# Redesigning a minibinder against a histidine kinase from Tetragenococcus halophilus

Target sequence: MAKRLEILVVCGNGAVTSTVVLNKIKDALQKEGIQAKITQKRVAEGAQALESKKFDLAVSTAGQNFAQDSDVPVLNGVPFLTGVGQESVISQIVELAND

Starting binder: SRVPEEIVLAIYLRLAKNPDLLDRFFEAVIRRGLSPDMSKLTEAEFEEIFRALAQEDPKLRPIYDMFRRELAERRRN

Predicted starting complex, target first:
């Protein structure tokens, strides 16, 4: 079956930076053939988002504190901005998609 | 020539301390039709962007100065 992930993207950045992160994640998932529904939230909204809906993983440029009461895996989104370590984050998403 | 990854990370950490600065940086990258991937920017592209942004916002002057200092130190090593 097609891989289908519910992904929460949490950015503590402004609108331009958040759009860059989102587009980079979408492009990487498309290249890997992963179907996903992406919900983007600001840091202040992250904890409530996790309470209101089940997510397979979160990608955050703003640390993990918003998810401290959740079992959701949180991956670092900063590599999508810097380009340093981006392949490792993509590999972790692929691993979660295959679980 | 590409900027070393250590310097890219240092630049990011400085910009990220103020979300408005990080937005201004990526906005400038996009305005210039450049890749929104810091690791793909050349030294010259970083120089031009920081020089232009420092003229617009004094808060970017220290980051521009840091960038130039880090590159100079790397060339000596």
């Amino acid at each position: 079956m097609a891989k289908r992930l519910e992904i929460l993207v949490v950015c503590g950045n402004g609108a331009v930076t958040s759009t860059v992160v989102l587009n980079k994640i979408k492009d990487a998932l498309q290249k890997e053939g992963i179907q996903a529904k992406i919900t983007q939230k600001r840091v202040a909204e992250g904890a409530q988002a996790l309470e209101s809906k089940k997510f397979d993983l979160a990608v955050s440029t703003a640390g993990q504190n918003f998810a401290q009461d959740s079992d959701v895996p949180v991956l670092n989104g900063v590599p999508f901005l810097t380009g340093v370590g981006q392949e490792s984050v993509i590999s972790q998403i692929v691993e979660l998609a295959n679980d | 020539s590409r900027v070393p990854e250590e310097i890219v990370l240092a630049i990011y950490l400085r910009l990220a301390k103020n979300p408005d600065l990080l937005d201004r940086f990526f906005e400038a990258v996009i305005r210039r039709g450049l890749s929104p991937d810091m690791s793909k920017l050349t030294e010259a592209e970083f120089e031009e962007i920081f020089r232009a942004l420092a003229q617009e916002d004094p808060k970017l002057r220290p980051i521009y100065d840091m960038f130039r200092r880090e590159l100079a130190e790397r060339r000596r090593n």

Every structure here is modeled, and every binding outcome is a prediction drawn from those models rather than a measurement.

## Round 1: L9M/F26V/D37S

Problem: Say whether the binder replacements L9M/F26V/D37S raise predicted binding over the parent sequence, the best design so far.

Solution: They don't; they lower it, so the starting design stays. M9, in the binder's first helix, keeps leucine's contacts with target T82 and V84. In the second helix, F26 rests on target L81, whereas the smaller V26 meets V16 instead. In the binder's loop, S37 gives up aspartate's salt bridge with target K24. Either loss could contribute.

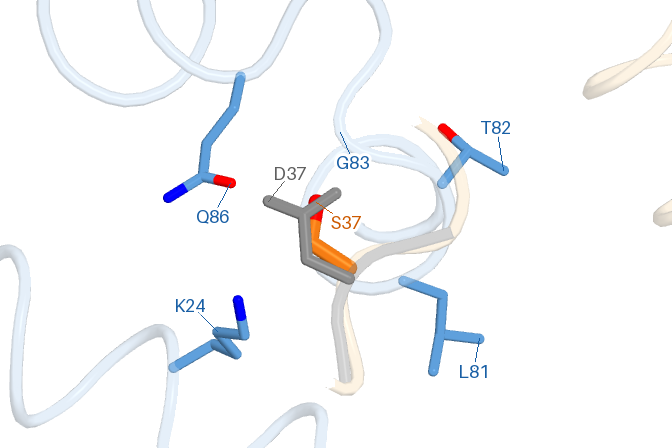
D37S near target K24, L81, T82 and G83, with the old side chain gray, the new one orange and target residues blue. These views use one predicted model apiece and draw its polar contacts as dashes; the text goes by what most predictions agree on, which may be fewer bonds.

## Round 2: P36G/L60F

Problem: Following P36G/L60F, how does the binder compare with the parent sequence?

Solution: It is predicted to bind comparably, and is not kept. Loop residue P36 lies against target V20 and hydrogen-bonds through its backbone to K24. G36 only grazes the target, but binder F26 picks up V20, perhaps compensating. Position 60, in the fourth helix, makes no lasting contact either way.

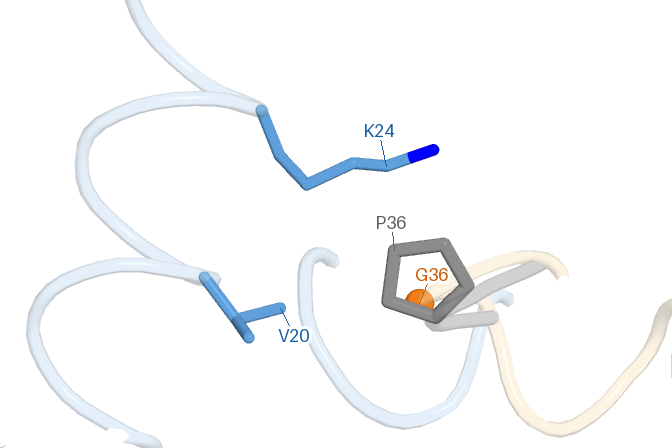
P36G beside target V20 and K24.

## Round 3: E5P/A72E

Problem: Assume E5P/A72E is introduced. Is binding predicted to drop?

Solution: No, it is predicted to stay level, and the parent sequence stands. In the first helix, P5 touches target V84 just as E5 does, suggesting that this contact needs no charge. Position 72, in the fourth helix, stays off the interface.

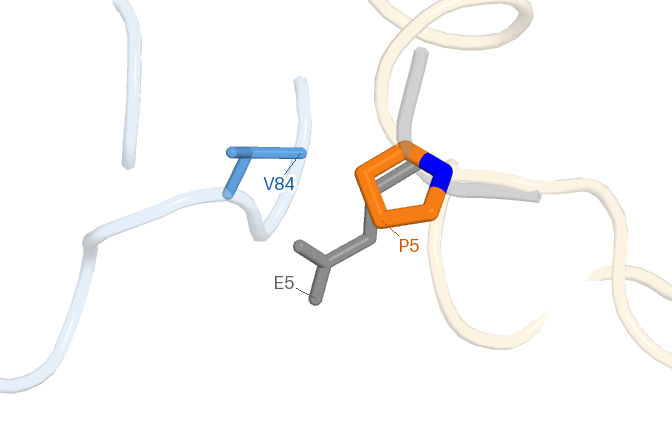
E5P beside target V84.

## Round 4: Y12Q/P19L/D37W

Problem: Is the Y12Q/P19L/D37W variant an improvement over the parent sequence?

Solution: No, it is a large predicted step backward, and is dropped. In the parent sequence, the first helix's Y12 lies across target V78, L81 and T82, a largely nonpolar patch suited to an aromatic ring. P19, in the second helix, touches target N13, and D37 pairs with target K24. The variant cannot be placed reliably, so its contacts are unknown.

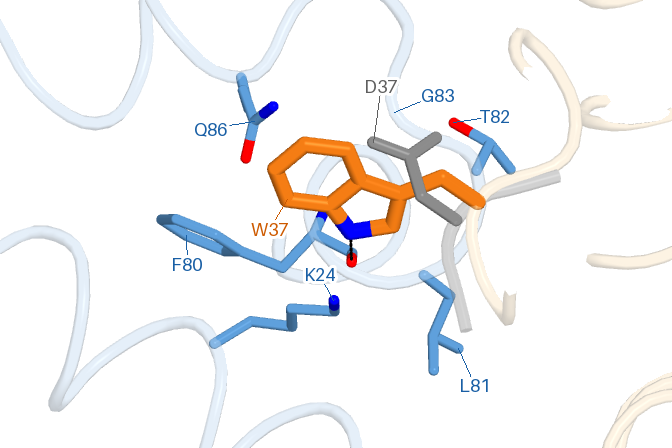
D37W with target K24, F80, L81 and T82.

## Round 5: Y12W/D37L

Problem: Does Y12W/D37L make this a better binder?

Solution: No, a far worse one by prediction, and it is discarded. W12 keeps target V78 and T82 but loses L81, so a larger ring need not cover more. L37 touches target K24 and G83 but cannot form a salt bridge. Binder D23 and P36 also each lose a hydrogen bond, hinting at a wider disturbance.

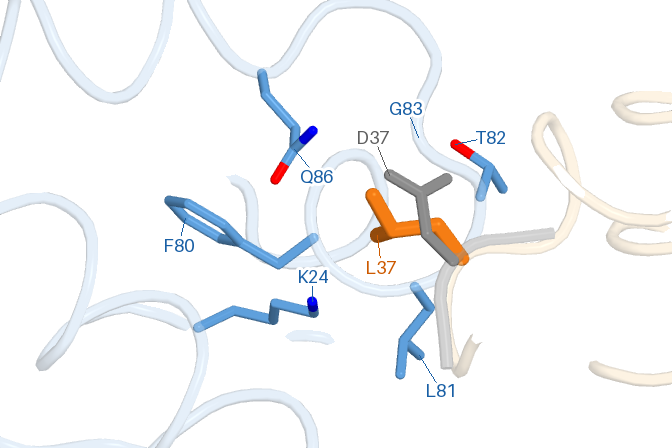
D37L with target K24, T82 and G83.

## Round 6: D23N/M38L

Problem: Is D23N/M38L an upgrade over the parent sequence?

Solution: No, it is a predicted sideways move, and is not adopted. D23, in the second helix, hydrogen-bonds to the backbone of target A15, V16 and T17, and to the T17 side chain. The start of a helix, as here, typically exposes backbone NH groups that welcome an oxygen acceptor. N23 keeps the V16 and T17 backbone bonds, which may suffice. In the loop, L38 loses methionine's packing against target L81 but retains the backbone bond to it.

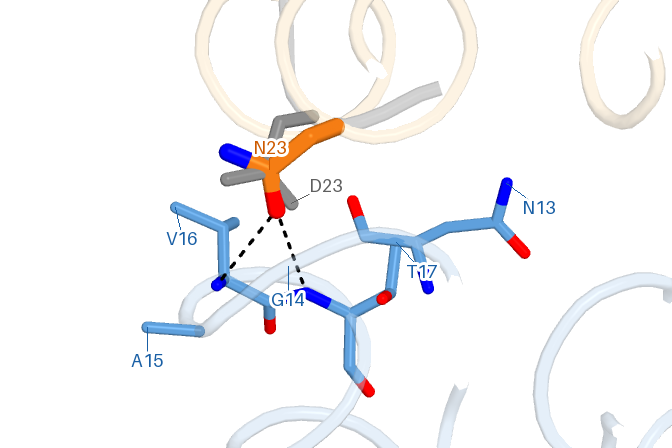
D23N beside target N13, G14, A15, V16 and T17.

## Round 7: L22K/D37F/M38V

Problem: Say whether L22K/D37F/M38V raises predicted binding.

Solution: It doesn't; it lowers it sharply, and the parent sequence stays. K22 puts a charge where the second helix's leucine meets target T17. F37 removes the partner of target K24, and V38 shortens a side chain that rests on target L81 and T82. No trustworthy pose emerges to show which matters.

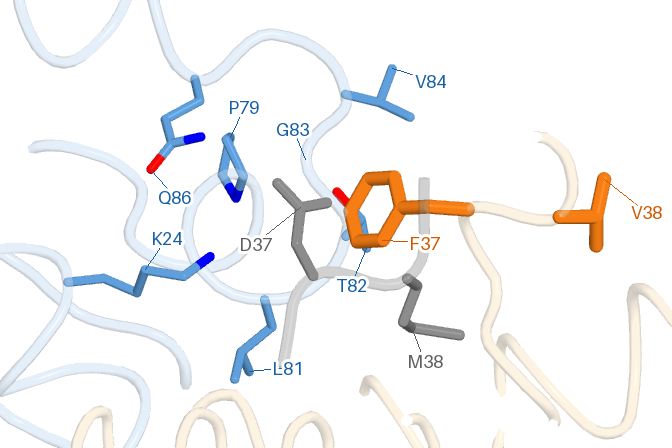
D37F and M38V, laid onto the parent sequence's pose, near target K24, L81 and T82.

## Round 8: Y12D/P19I/D23R

Problem: Following Y12D/P19I/D23R, how does the binder compare with the parent sequence?

Solution: It is predicted to bind far worse, and is set aside. The binder docks differently: D12 takes over D23's hydrogen bonds to target A15, V16 and T17. R23 lands against target T82 and G83, near the like charge of K24, and I19 is away from target N13. That another aspartate fills the vacated site suggests how well a carboxylate suits it.

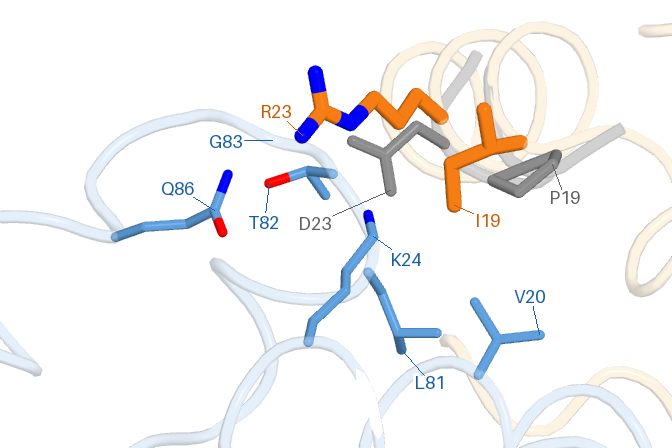
D23R and P19I, with the parent sequence laid onto the variant's pose, near target V20, K24, T82 and G83.

## Round 9: F26Y/M38L

Problem: Assume F26Y/M38L is introduced. Is binding predicted to drop?

Solution: No, it is predicted to hold steady, so the parent sequence remains. Y26 keeps target L81, adds T17 and V20, and hydrogen-bonds to the L81 backbone. L38 stops packing against target L81, and its backbone bond shifts to T82. Binder V8 and P36 also lose contacts, so gains and losses may cancel.

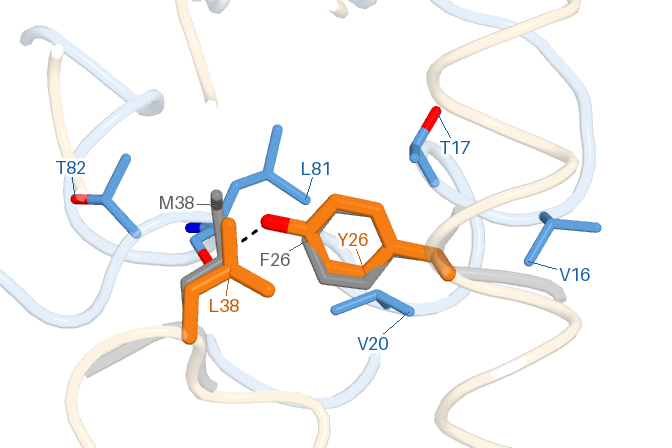
F26Y and M38L with target T17, V20, L81 and T82.

## Round 10: L13Y/E70L

Problem: Is the L13Y/E70L variant an improvement over the parent sequence?

Solution: Yes, a predicted improvement, and it becomes the parent sequence. Neither original residue has a lasting target contact. Y13, in the first helix, only brushes target V78, and L70, in the fourth, stays clear. Binder F26 gains target T17 while P36 loses its bond to target K24. These contacts do not explain the gain.

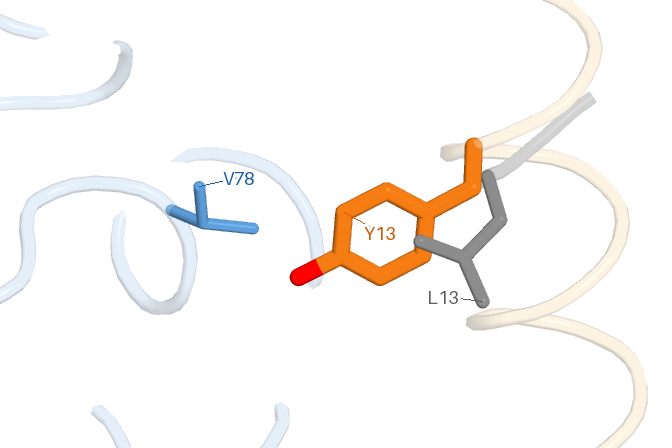
L13Y near target V78.

## Round 11: F26V/D37Y/S39L

Problem: Does F26V/D37Y/S39L make this a better binder?

Solution: No, it is predicted to be much worse, and is not kept. V26 removes the ring lying on target T17 and L81. Y37 replaces an aspartate that now engages target K24 and Q86. L39 adds bulk where the loop's serine bonds backbone to backbone with target T82 and touches G83. Without a dependable pose, these effects cannot be separated.

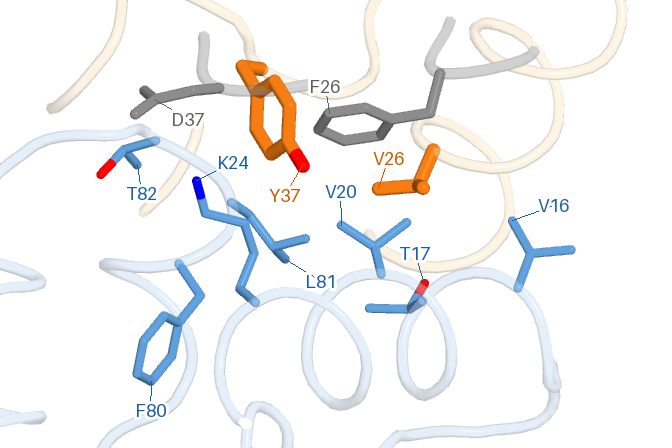
D37Y and F26V with target T17, K24 and L81.

## Round 12: K17R/V29M/L71I

Problem: Is K17R/V29M/L71I an upgrade over the parent sequence?

Solution: Yes, a predicted upgrade, and it is carried forward. These positions, in the first, second and fourth helices, have no lasting target contact before or after, so any effect is presumably indirect. Binder P36 regains its bond to target K24, while V8 loses its packing on target T82. D37 loses its salt bridge, so that pairing appears dispensable.

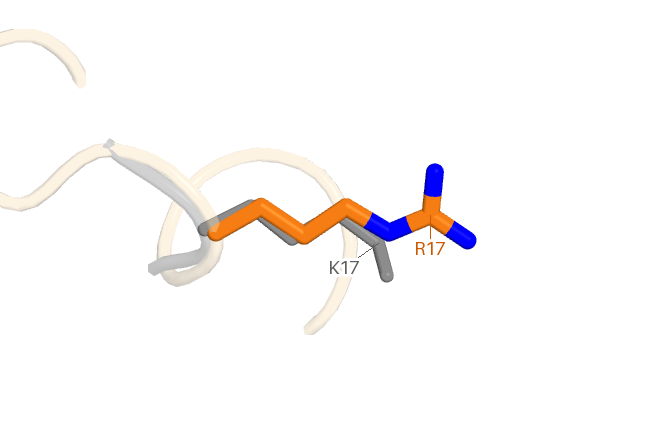
K17R, with no target residue close enough to draw.

## Round 13: E5Q/P19T/F26L

Problem: Say whether E5Q/P19T/F26L raises predicted binding.

Solution: It doesn't; it lowers it greatly, and the parent sequence holds. Q5 still meets target V84, but T19 only skims target N13, which proline rests against. L26 keeps target T17 and trades L81 for V16, echoing V26 in round 1. Smaller aliphatic side chains may not reach L81, though losing the rigid proline could also matter.

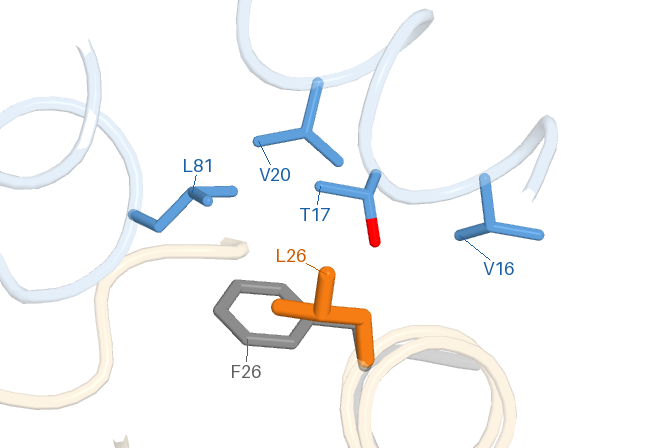
F26L with target V16, T17, V20 and L81.

## Round 14: V8L/L9Y

Problem: Following V8L/L9Y, how does the binder compare with the parent sequence?

Solution: It is predicted to bind worse, and is dropped. In the first helix, L8 remains as marginal to the interface as valine. Y9 keeps leucine's contacts and adds hydrogen bonds to target T82 and the V84 backbone, and binder D37 recovers its salt bridge. The contacts leave the decline unexplained: more bonds do not guarantee a better prediction.

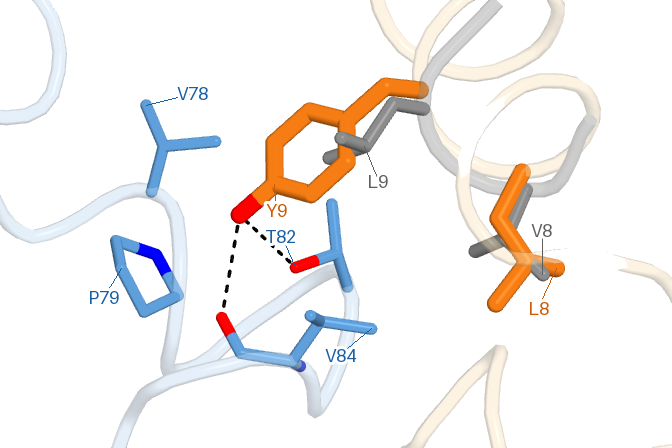
L9Y and V8L near target V78, T82 and V84.

## Round 15: Y13D/F26Y/P36T

Problem: Assume Y13D/F26Y/P36T is introduced. Is binding predicted to drop?

Solution: No, it is predicted to stay about the same, and the parent sequence is retained. D13 gives up a faint touch on target V78. Y26 again bonds to the target L81 backbone, and T36 keeps proline's contacts while adding a hydrogen bond to target K24. Binder D37 also engages target K24, G83 and Q86, all without net benefit.

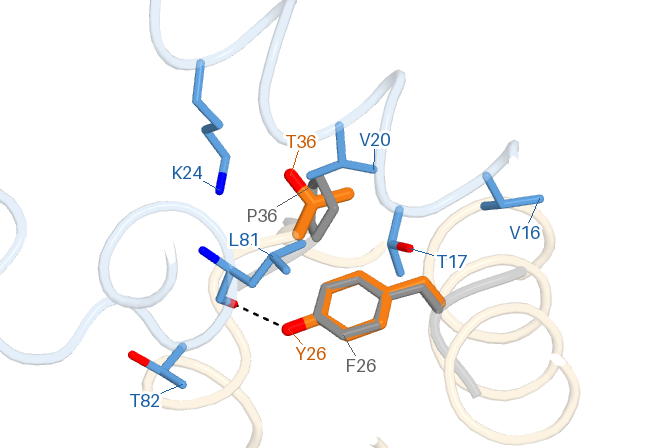
F26Y and P36T with target T17, V20, K24 and L81.

## Round 16: L22F/E27D

Problem: Is the L22F/E27D variant an improvement over the parent sequence?

Solution: No, it is a predicted step backward, and is left behind. In the second helix, F22 extends leucine's contact with target T17 to N13 and L81, and D27 settles against target V16, which glutamate hardly reaches. Binder Y12 loses target L81, perhaps crowded out by the new ring. A carboxylate against valine may also be costly.

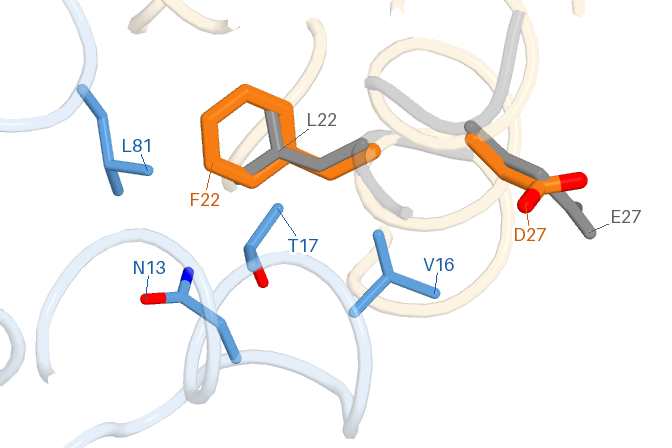
L22F and E27D with target N13, V16, T17 and L81.

## Round 17: D23M/F26Y/S39Y

Problem: Does D23M/F26Y/S39Y make this a better binder?

Solution: No, a far worse one by prediction, with no reliable pose, and it is not adopted. Methionine cannot reproduce D23's hydrogen bonds to target A15, V16 and T17, and Y39 puts a large ring where serine sits against target G83. Y26 is tolerated in rounds 9 and 15, making the other two replacements likelier causes.

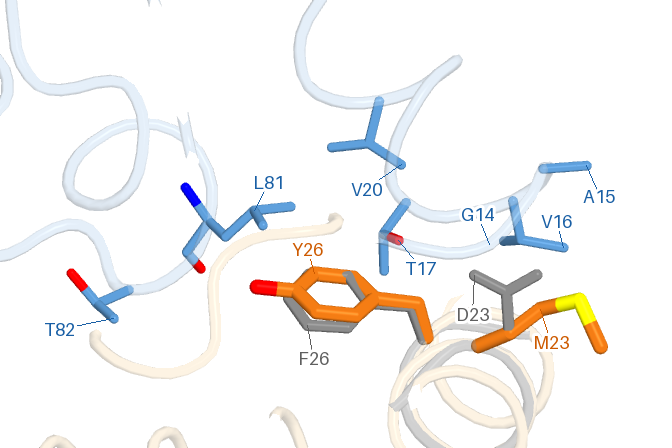
D23M and F26Y, laid onto the parent sequence's pose, near target A15, V16, T17 and L81.

## The resulting design

The best design comes from round 12 and carries L13Y/K17R/V29M/E70L/L71I. Its interface is modeled with confidence, and it is predicted to bind far better than the start, although none of these five residues firmly contacts the target.

Final binder: SRVPEEIVLAIYYRLARNPDLLDRFFEAMIRRGLSPDMSKLTEAEFEEIFRALAQEDPKLRPIYDMFRRLIAERRRN

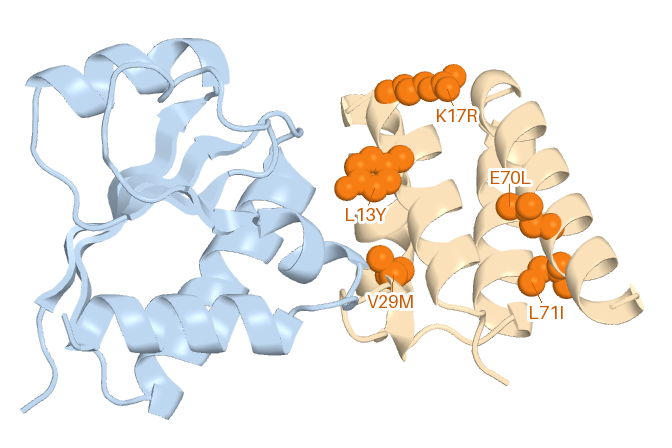
The final complex, with the target pale blue, the binder pale orange and side chains that differ from the start as orange spheres.

## What the predictions favor

Because replacements always come in groups, these preferences are inferences. The predictions favor a small hydrogen-bond acceptor at binder position 23, aspartate or asparagine, facing the helix that begins at target A15. Variants with arginine or methionine there fare far worse.

Around target L81, they favor tyrosine at binder position 12 and phenylalanine or tyrosine at 26. Binder L9 covers target T82 and V84, while P19 and L22 meet target N13 and T17. Every variant that replaces one of these three fares worse, as does every one that replaces Y12 or shrinks F26.

The binder's loop holds target L81 and T82 through backbone bonds, with methionine or leucine at 38 and a small serine at 39. Binder positions 5 and 36 are more forgiving. D37 is worth keeping, since all variants replacing it decline, although its salt bridge is absent from the best design.

The predictions argue against bulky residues at binder positions 37 and 39, and against adding contacts for their own sake. Both gains come from replacements outside the main interface, made while its central residues stay in place.